Substitutions in a minibinder designed against RsbU

The target was the sigma-B regulation protein RsbU, a phosphoserine phosphatase from Cohnella.

Target sequence: MSAPVTNDGYGGVSTVGRLLLMQDDLIQEADEAFCRLFGFTPHALTGIRFESILTRASQILYQLHFSPSLRLNGKVEEGRFTLKSGRAETVKIVVAAIAIQEGNEACYELLICQDR

Starting binder sequence: GSSSSDIKVYVKIKDENGILTLFIYYSKKGEPPKLYKEIKVKISIEELKEILDENSEYIEKYEIIQ

Structure prediction before any mutation:
């Protein structure tokens, strides 16, 4: 096997999860990697607010800076939060986000990984 | 990076019987603050101050109001 197997290949798993948020931060979509990484089923996430899966301190921080920055500037390169996982564990995460257009509606794409 | 730190956040905090209302104001550099949102949280004022102080690079200032 001479291809770049170590980059994308056999046995590899994504360490970055993706969420798609609608207006008011409702989760429209969570990809397979996000659900696997953080212990959710996709159905459990659709239609709830992203901040509801954060600890209370992180909910406050999200509302204070990350959310307004995303809405006003169209992107945030990095936010650090603590997630309440689907396994009832708290997990430190790093989030990047951009505003995108999905049809006629503005949406927010979040890329999320564990904070090491 | 300078781009993520160009935004200023101001917070006014009202304590009503152990429920804190946070009035969150947001401004771009060089513009007056504008009310963005208000949220209610049930945490101690001491815990809230700790959160705000630990994130002071984003929070321009906060004050407790009546």
């Amino acid at each position: 096997m001479s291809a770049p197997v170590t980059n994308d290949g056999y046995g590899g798993v994504s360490t970055v999860g993706r969420l798609l948020l609608m207006q008011d931060d409702l989760i429209q979509e969570a990809d397979e990697a996000f659900c696997r990484l953080f212990g959710f089923t996709p159905h459990a996430l659709t239609g709830i607010r992203f901040e509801s899966i954060l600890t209370r301190a992180s909910q406050i921080l999200y509302q204070l800076h990350f959310s307004p920055s995303l809405r006003l500037n169209g992107k945030v390169e990095e936010g650090r939060f603590t997630l309440k996982s689907g396994r009832a564990e708290t997990v430190k995460i790093v989030v990047a986000a951009i505003a995108i257009q999905e049809g006629n509606e503005a949406c927010y794409e979040l890329l999320i990984c564990q904070d090491r | 990076g300078s781009s993520s730190s160009d935004i200023k956040v101001y917070v006014k905090i009202k304590d009503e019987n152990g429920i804190l209302t946070l009035f969150i104001y947001y401004s771009k550099k060089g513009e007056p603050p504008k009310l963005y949102k208000e949220i209610k949280v049930k945490i101690s004022i001491e815990e809230l101050k700790e959160i705000l102080d630990e994130n002071s690079e984003y929070i321009e200032k906060y004050e407790i109001i009546q």

Nothing was measured, and all structures and effects on binding came from a structure prediction model.

1. The predicted effect of L48→V with I51→K on binding was strongly unfavorable. In the starting design, which served as the reference, I51 of the binder's helix lay against target A57 and L61, while L48 grazed target I60. The variant could not be placed reliably on the target. A charged lysine would plausibly suit this nonpolar patch poorly, but the substitutions were not separated, and neither was kept.

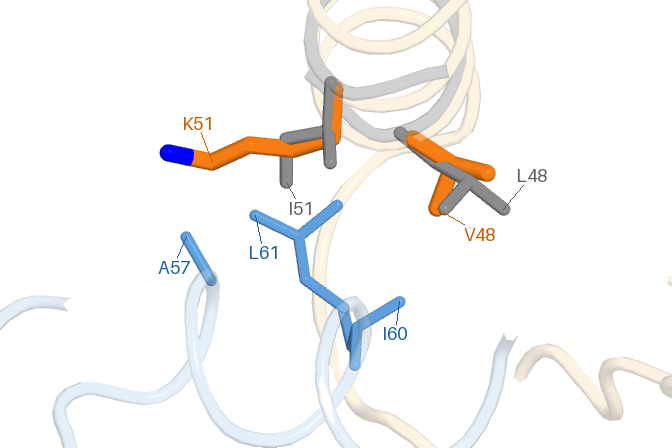
I51→K and L48→V near target A57, I60 and L61, with the variant laid onto the earlier pose (old side chains gray, new ones orange, target residues blue). In every panel, a dashed line is a polar contact in that particular model; a bond that most other predictions lack is treated as absent in the text.

2. Given I7→V, the binder was predicted to bind about as well as before. On the first strand, isoleucine had rested against target S69 and N73, whereas the shorter valine met L72. One small packing surface apparently replaced another, and the reference was unchanged.

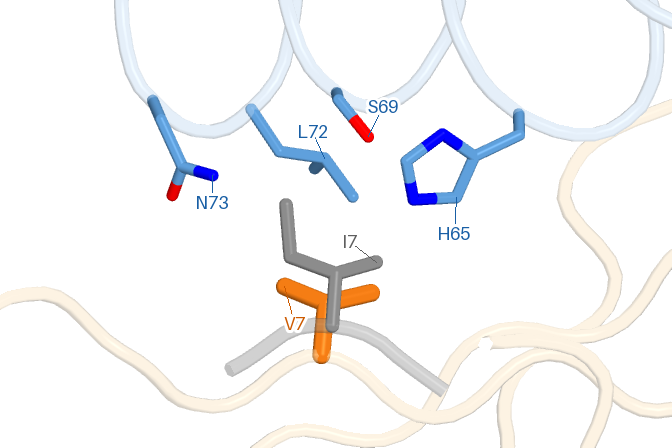
I7→V with target H65, S69, L72 and N73.

3. Relative to the reference, Y26→R lowered the predicted affinity. The tyrosine on the second strand had covered target P68 and L72, which arginine only brushed, and binder I7 moved from target N73 to L72. A flexible, charged side chain was probably a poor cover for these nonpolar residues. Y26 stayed.

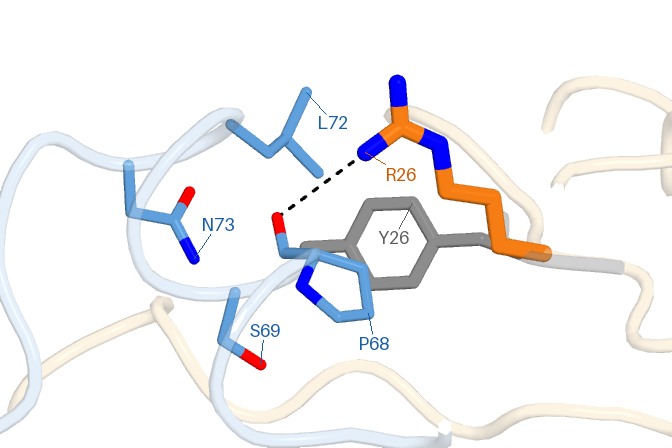
Y26→R with target P68, S69, L72 and N73.

4. The variant carrying I51→L and I59→G was expected to bind about as tightly as the reference. Leucine preserved the packing against target A57 and L61, while glycine gave up a marginal loop contact with L64. The pose shifted: binder I7 traded its packing on target S69 and N73 for L72 and a backbone hydrogen bond to N73, V9 reached target P68, and I43 left target R56. These changes seemed to cancel, and the pair was not adopted.

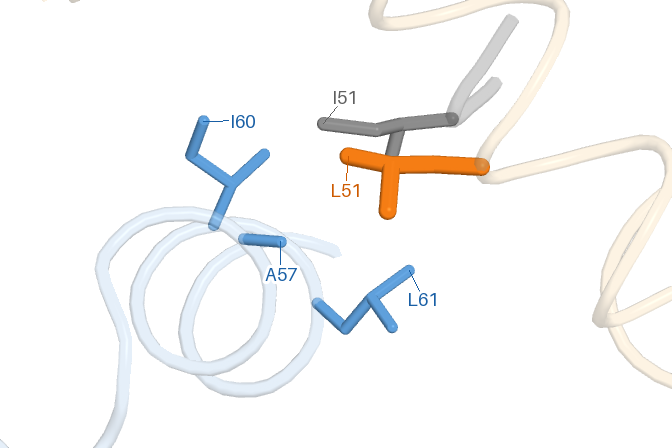
I51→L with target A57, I60 and L61.

5. After S4→A and K37→F, the modelled interface was less stable. K37, on the third strand, had formed a hydrogen bond with target Q63, and S4 had only skimmed target H65. Phenylalanine cannot supply that bond, but the variant's placement was too uncertain to confirm this cause or to separate the substitutions. Both were discarded.

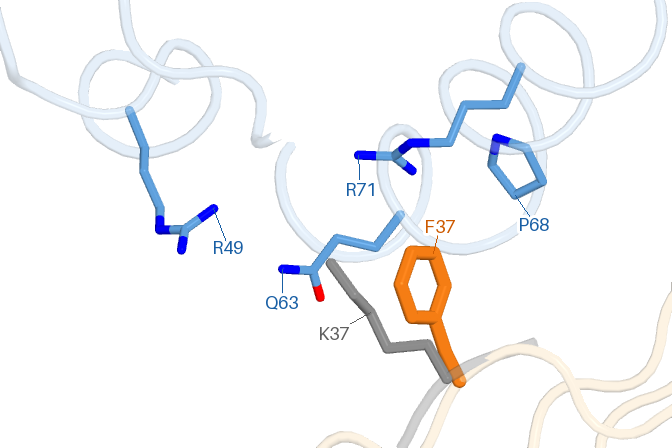
K37→F with target R49, Q63, P68 and R71.

6. With Y58→L, the predicted affinity rose far above that of the reference. This loop position lay against target H65 both before and after, and elsewhere binder I7 lost its packing with target N73, so the contacts did not explain the gain. The compact leucine may have fitted beside the histidine more easily than a large ring. This variant became the reference.

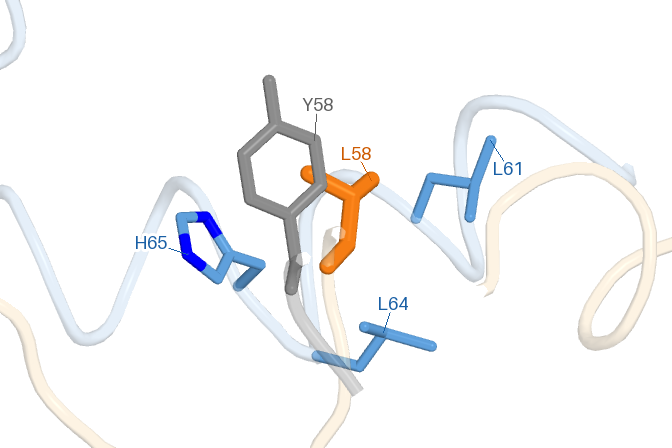
Y58→L with target L61, L64 and H65.

7. The computed effect of L58→I on binding was unfavorable. Isoleucine still contacted target H65, and it matches leucine in size and nonpolar character. Shape was therefore the likely difference, since isoleucine branches closer to the backbone and may have sat less comfortably in the loop. L58 was retained.

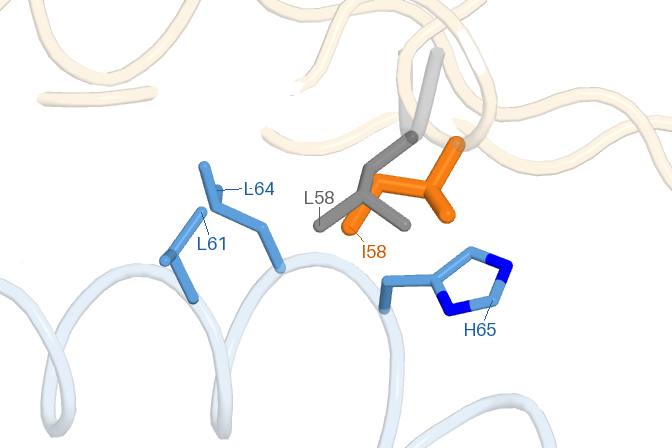
L58→I with target L61, L64 and H65.

8. Given L22→V and I24→E, both on the second strand, the binder was predicted to bind far worse. I24 had leaned on target L64, and L22 had lightly touched I60. No dependable pose emerged for the variant. Burying a glutamate's charge against leucine could have been costly, although shortening residue 22 may also have mattered. The reference stood.

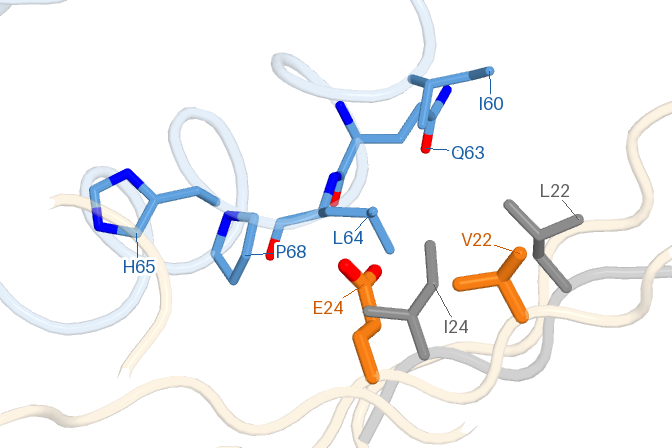
I24→E and L22→V with target I60, Q63, L64, H65 and P68.

9. Against the reference, Y36→I with L52→Y sharply lowered the predicted affinity. Y36, on the third strand, had formed hydrogen bonds with target S67 and R71 while lying against P68 and R71. The helix residue L52 had just reached target L64. Isoleucine lacks tyrosine's ring and hydroxyl, and a tyrosine at 52 might have crowded the helix, but the variant's pose was too uncertain to decide between these explanations. Neither substitution was kept.

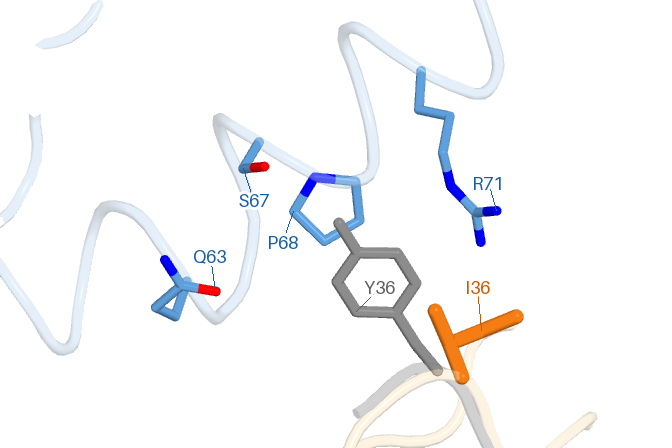
Y36→I with target Q63, S67, P68 and R71.

10. The variant carrying S4→L and K28→I was expected to bind more tightly than the reference. Neither original residue had made a lasting contact with the target. Now L4, near the binder's N terminus, rested on target N73, and I28, on the second strand, met target L72. The added nonpolar surface probably extended this edge of the interface, though the share of each substitution was unknown. Both entered the reference.

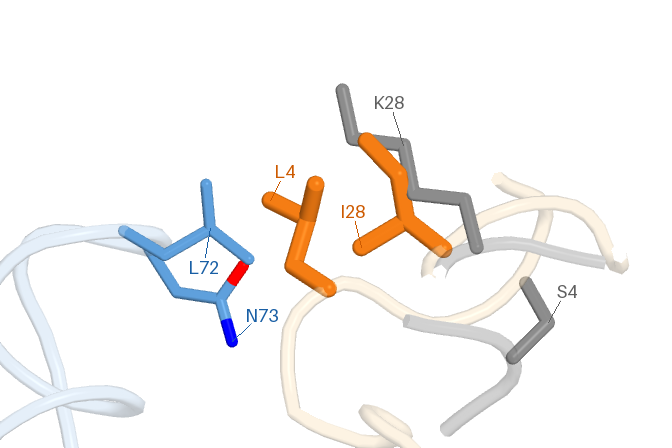
S4→L and K28→I near target L72 and N73, with the old binder laid onto the new pose.

11. After I51→Y, the modelled interface was much less stable. Tyrosine kept the contact with target A57 but met I60 in place of L61, and binder L4 came away from target N73. The ring was probably too bulky for a site that had accommodated isoleucine and leucine. I51 stayed.

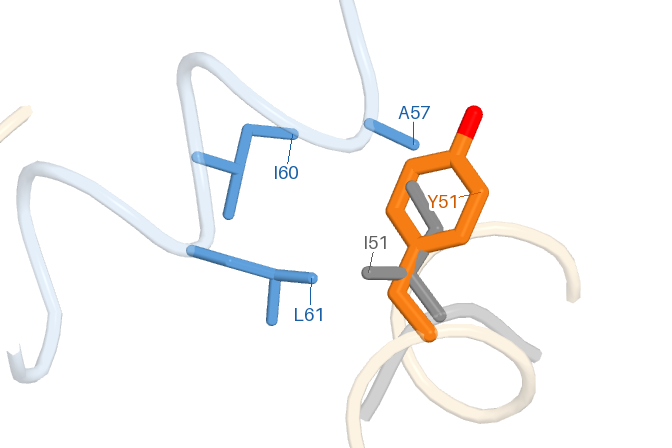
I51→Y with target A57, I60 and L61.

12. With V41→F and L58→S, the predicted affinity sank far below that of the reference. On the third strand, phenylalanine maintained valine's contact with target I60 and added Q59. Serine still touched target H65, but binder I28 lost target L72. Serine's small surface may have packed poorly, or the ring may have disturbed the fit, and the pairing left both possibilities open. The variant was set aside.

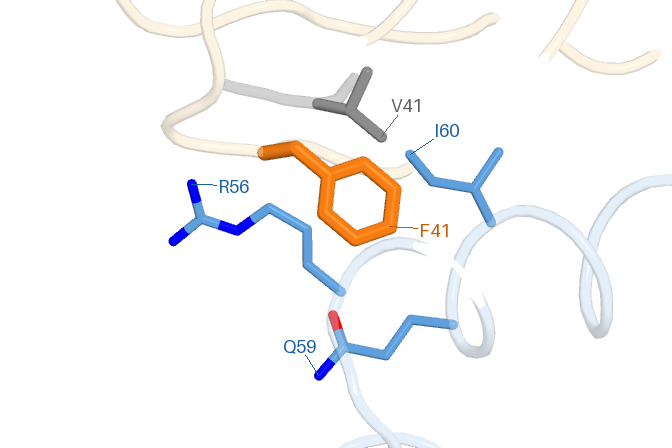
V41→F with target R56, Q59 and I60.

13. The predicted effect of I24→N on binding was favorable. Isoleucine had lain against target Q63 and L64. Asparagine gave up Q63 but stayed against L64 and formed a hydrogen bond with its backbone. Binder L22 also gained contact with target L64, while L4 left target N73. A short, neutral amide could plausibly satisfy the backbone without the charge that glutamate had brought to this position. N24 was carried forward.

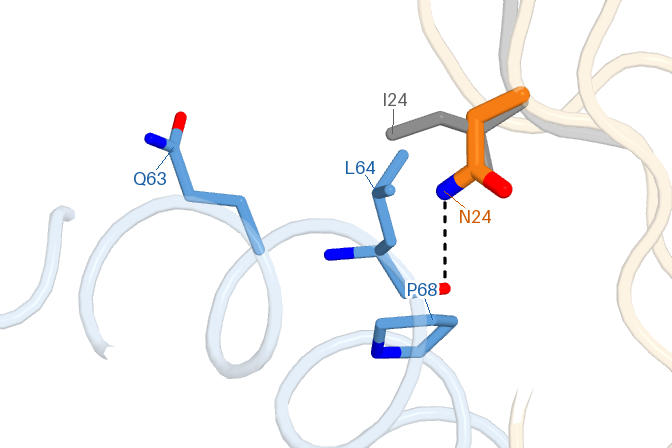
I24→N with target Q63, L64 and P68.

14. Given I64→V, the binder was predicted to bind essentially no differently. This position on the binder's fourth strand made no persistent target contact with either side chain, which probably explained the indifference. Binder L4 regained target N73 without evident benefit, and the reference was unchanged.

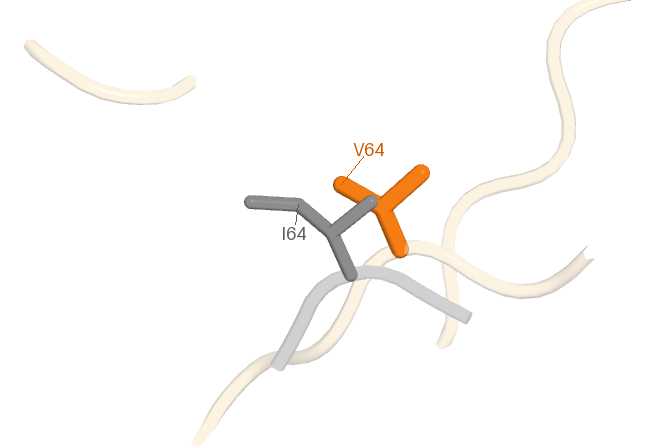
I64→V, with no target residue close enough to be drawn.

15. Relative to the reference, Y26→L with S56→P raised the predicted affinity. Y26 had by now been resting on target L72, whereas leucine settled against P68. Meanwhile, binder I7 lost target P68, and Y36 lost its packing against target R71. Loop position 56 stayed clear of the target throughout. Leucine may have fitted the target's proline better, or the new proline may have stiffened the binder's loop, but neither was tested alone. Both joined the reference.

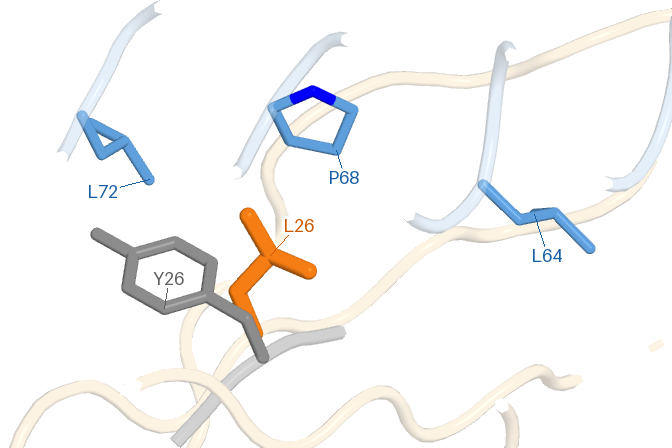
Y26→L with target L64, P68 and L72.

16. The variant carrying D6→H and L48→V was expected to bind about as well as the reference. Histidine lost the aspartate's faint contact with target N73, valine only grazed target I60 where leucine had lain firmly, and binder I7 moved from target L72 to P68. The apparent tolerance of V48 suggested that lysine 51 had been the main liability in the first variant, although the background differed. The pair was not adopted.

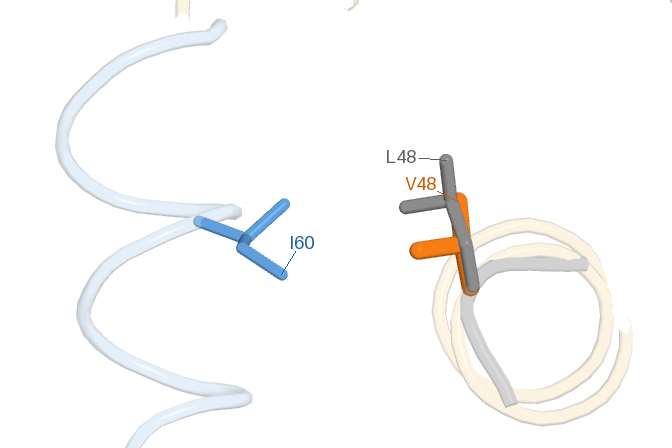
L48→V with target I60.

17. After I7→V in this later background, the modelled interface was about as stable as before. Isoleucine had contacted target S69 and L72, while valine made only glancing contact with H65, S69 and N73. Close packing at position 7 thus seemed to contribute little. I7 remained.

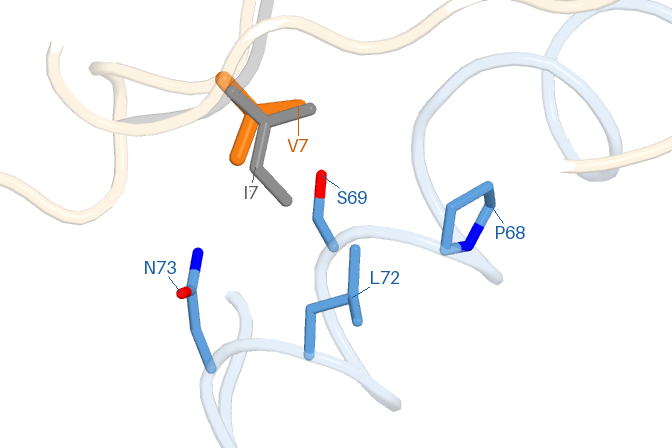
I7→V with target P68, S69, L72 and N73.

18. With L26→R, the predicted affinity fell below that of the reference. Arginine exchanged leucine's packing on target P68 for weak contact with P68 and L72. Binder I43 gained target R56, but V9 lost target L64. As in the third variant, a charged side chain appeared ill suited to this nonpolar patch, and L26 was retained.

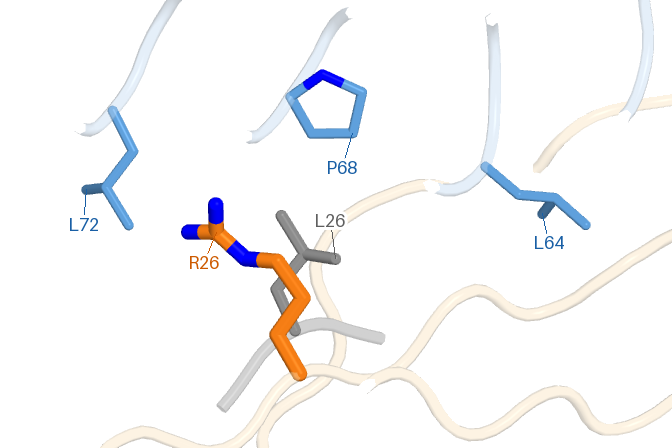
L26→R with target L64, P68 and L72.

The best design overall was variant 15, which carried S4→L, I24→N, Y26→L, K28→I, S56→P and Y58→L. It was predicted to bind far better than the starting design, and its interface was modelled with confidence.

Final binder sequence: GSSLSDIKVYVKIKDENGILTLFNYLSIKGEPPKLYKEIKVKISIEELKEILDENPELIEKYEIIQ

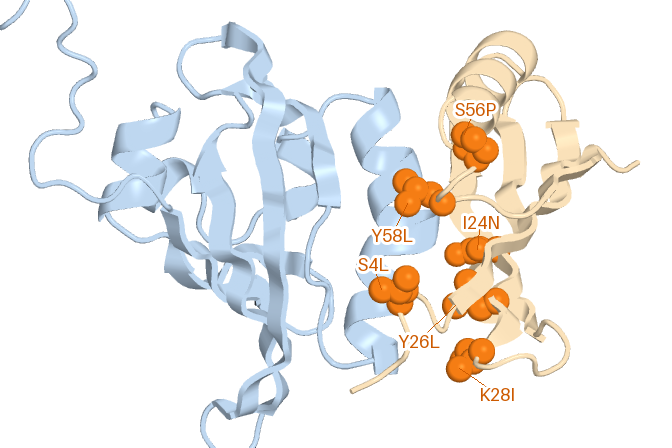
The whole final complex, with the target pale blue, the binder pale orange and the side chains that differ from the start as orange spheres.

The predictions favored a largely nonpolar binder face over the target's helical surface from R56 to N73. Target L64 was central, surrounded by binder V9, V11, L22, N24, I39 and I59. The clearest preferences were for leucine at binder position 58, against target H65, and for asparagine at 24, bonded to the backbone of target L64. Position 51 suited a medium-sized aliphatic residue against target A57 and L61. Target P68 and L72 were best covered by uncharged side chains, here binder L26, Y36 and I28. Binder V41 against target I60 and a backbone hydrogen bond from binder K42 to target R56 supported the other end, while binder positions 7 and 64 tolerated valine.

The predictions argued against arginine at binder position 26, tyrosine at 51, and tyrosine or isoleucine in place of L58. Paired substitutions gave less certain grounds for avoiding charge at 24 and 51, serine at 58, extra bulk at 41 and 52, and the removal of Y36 or K37.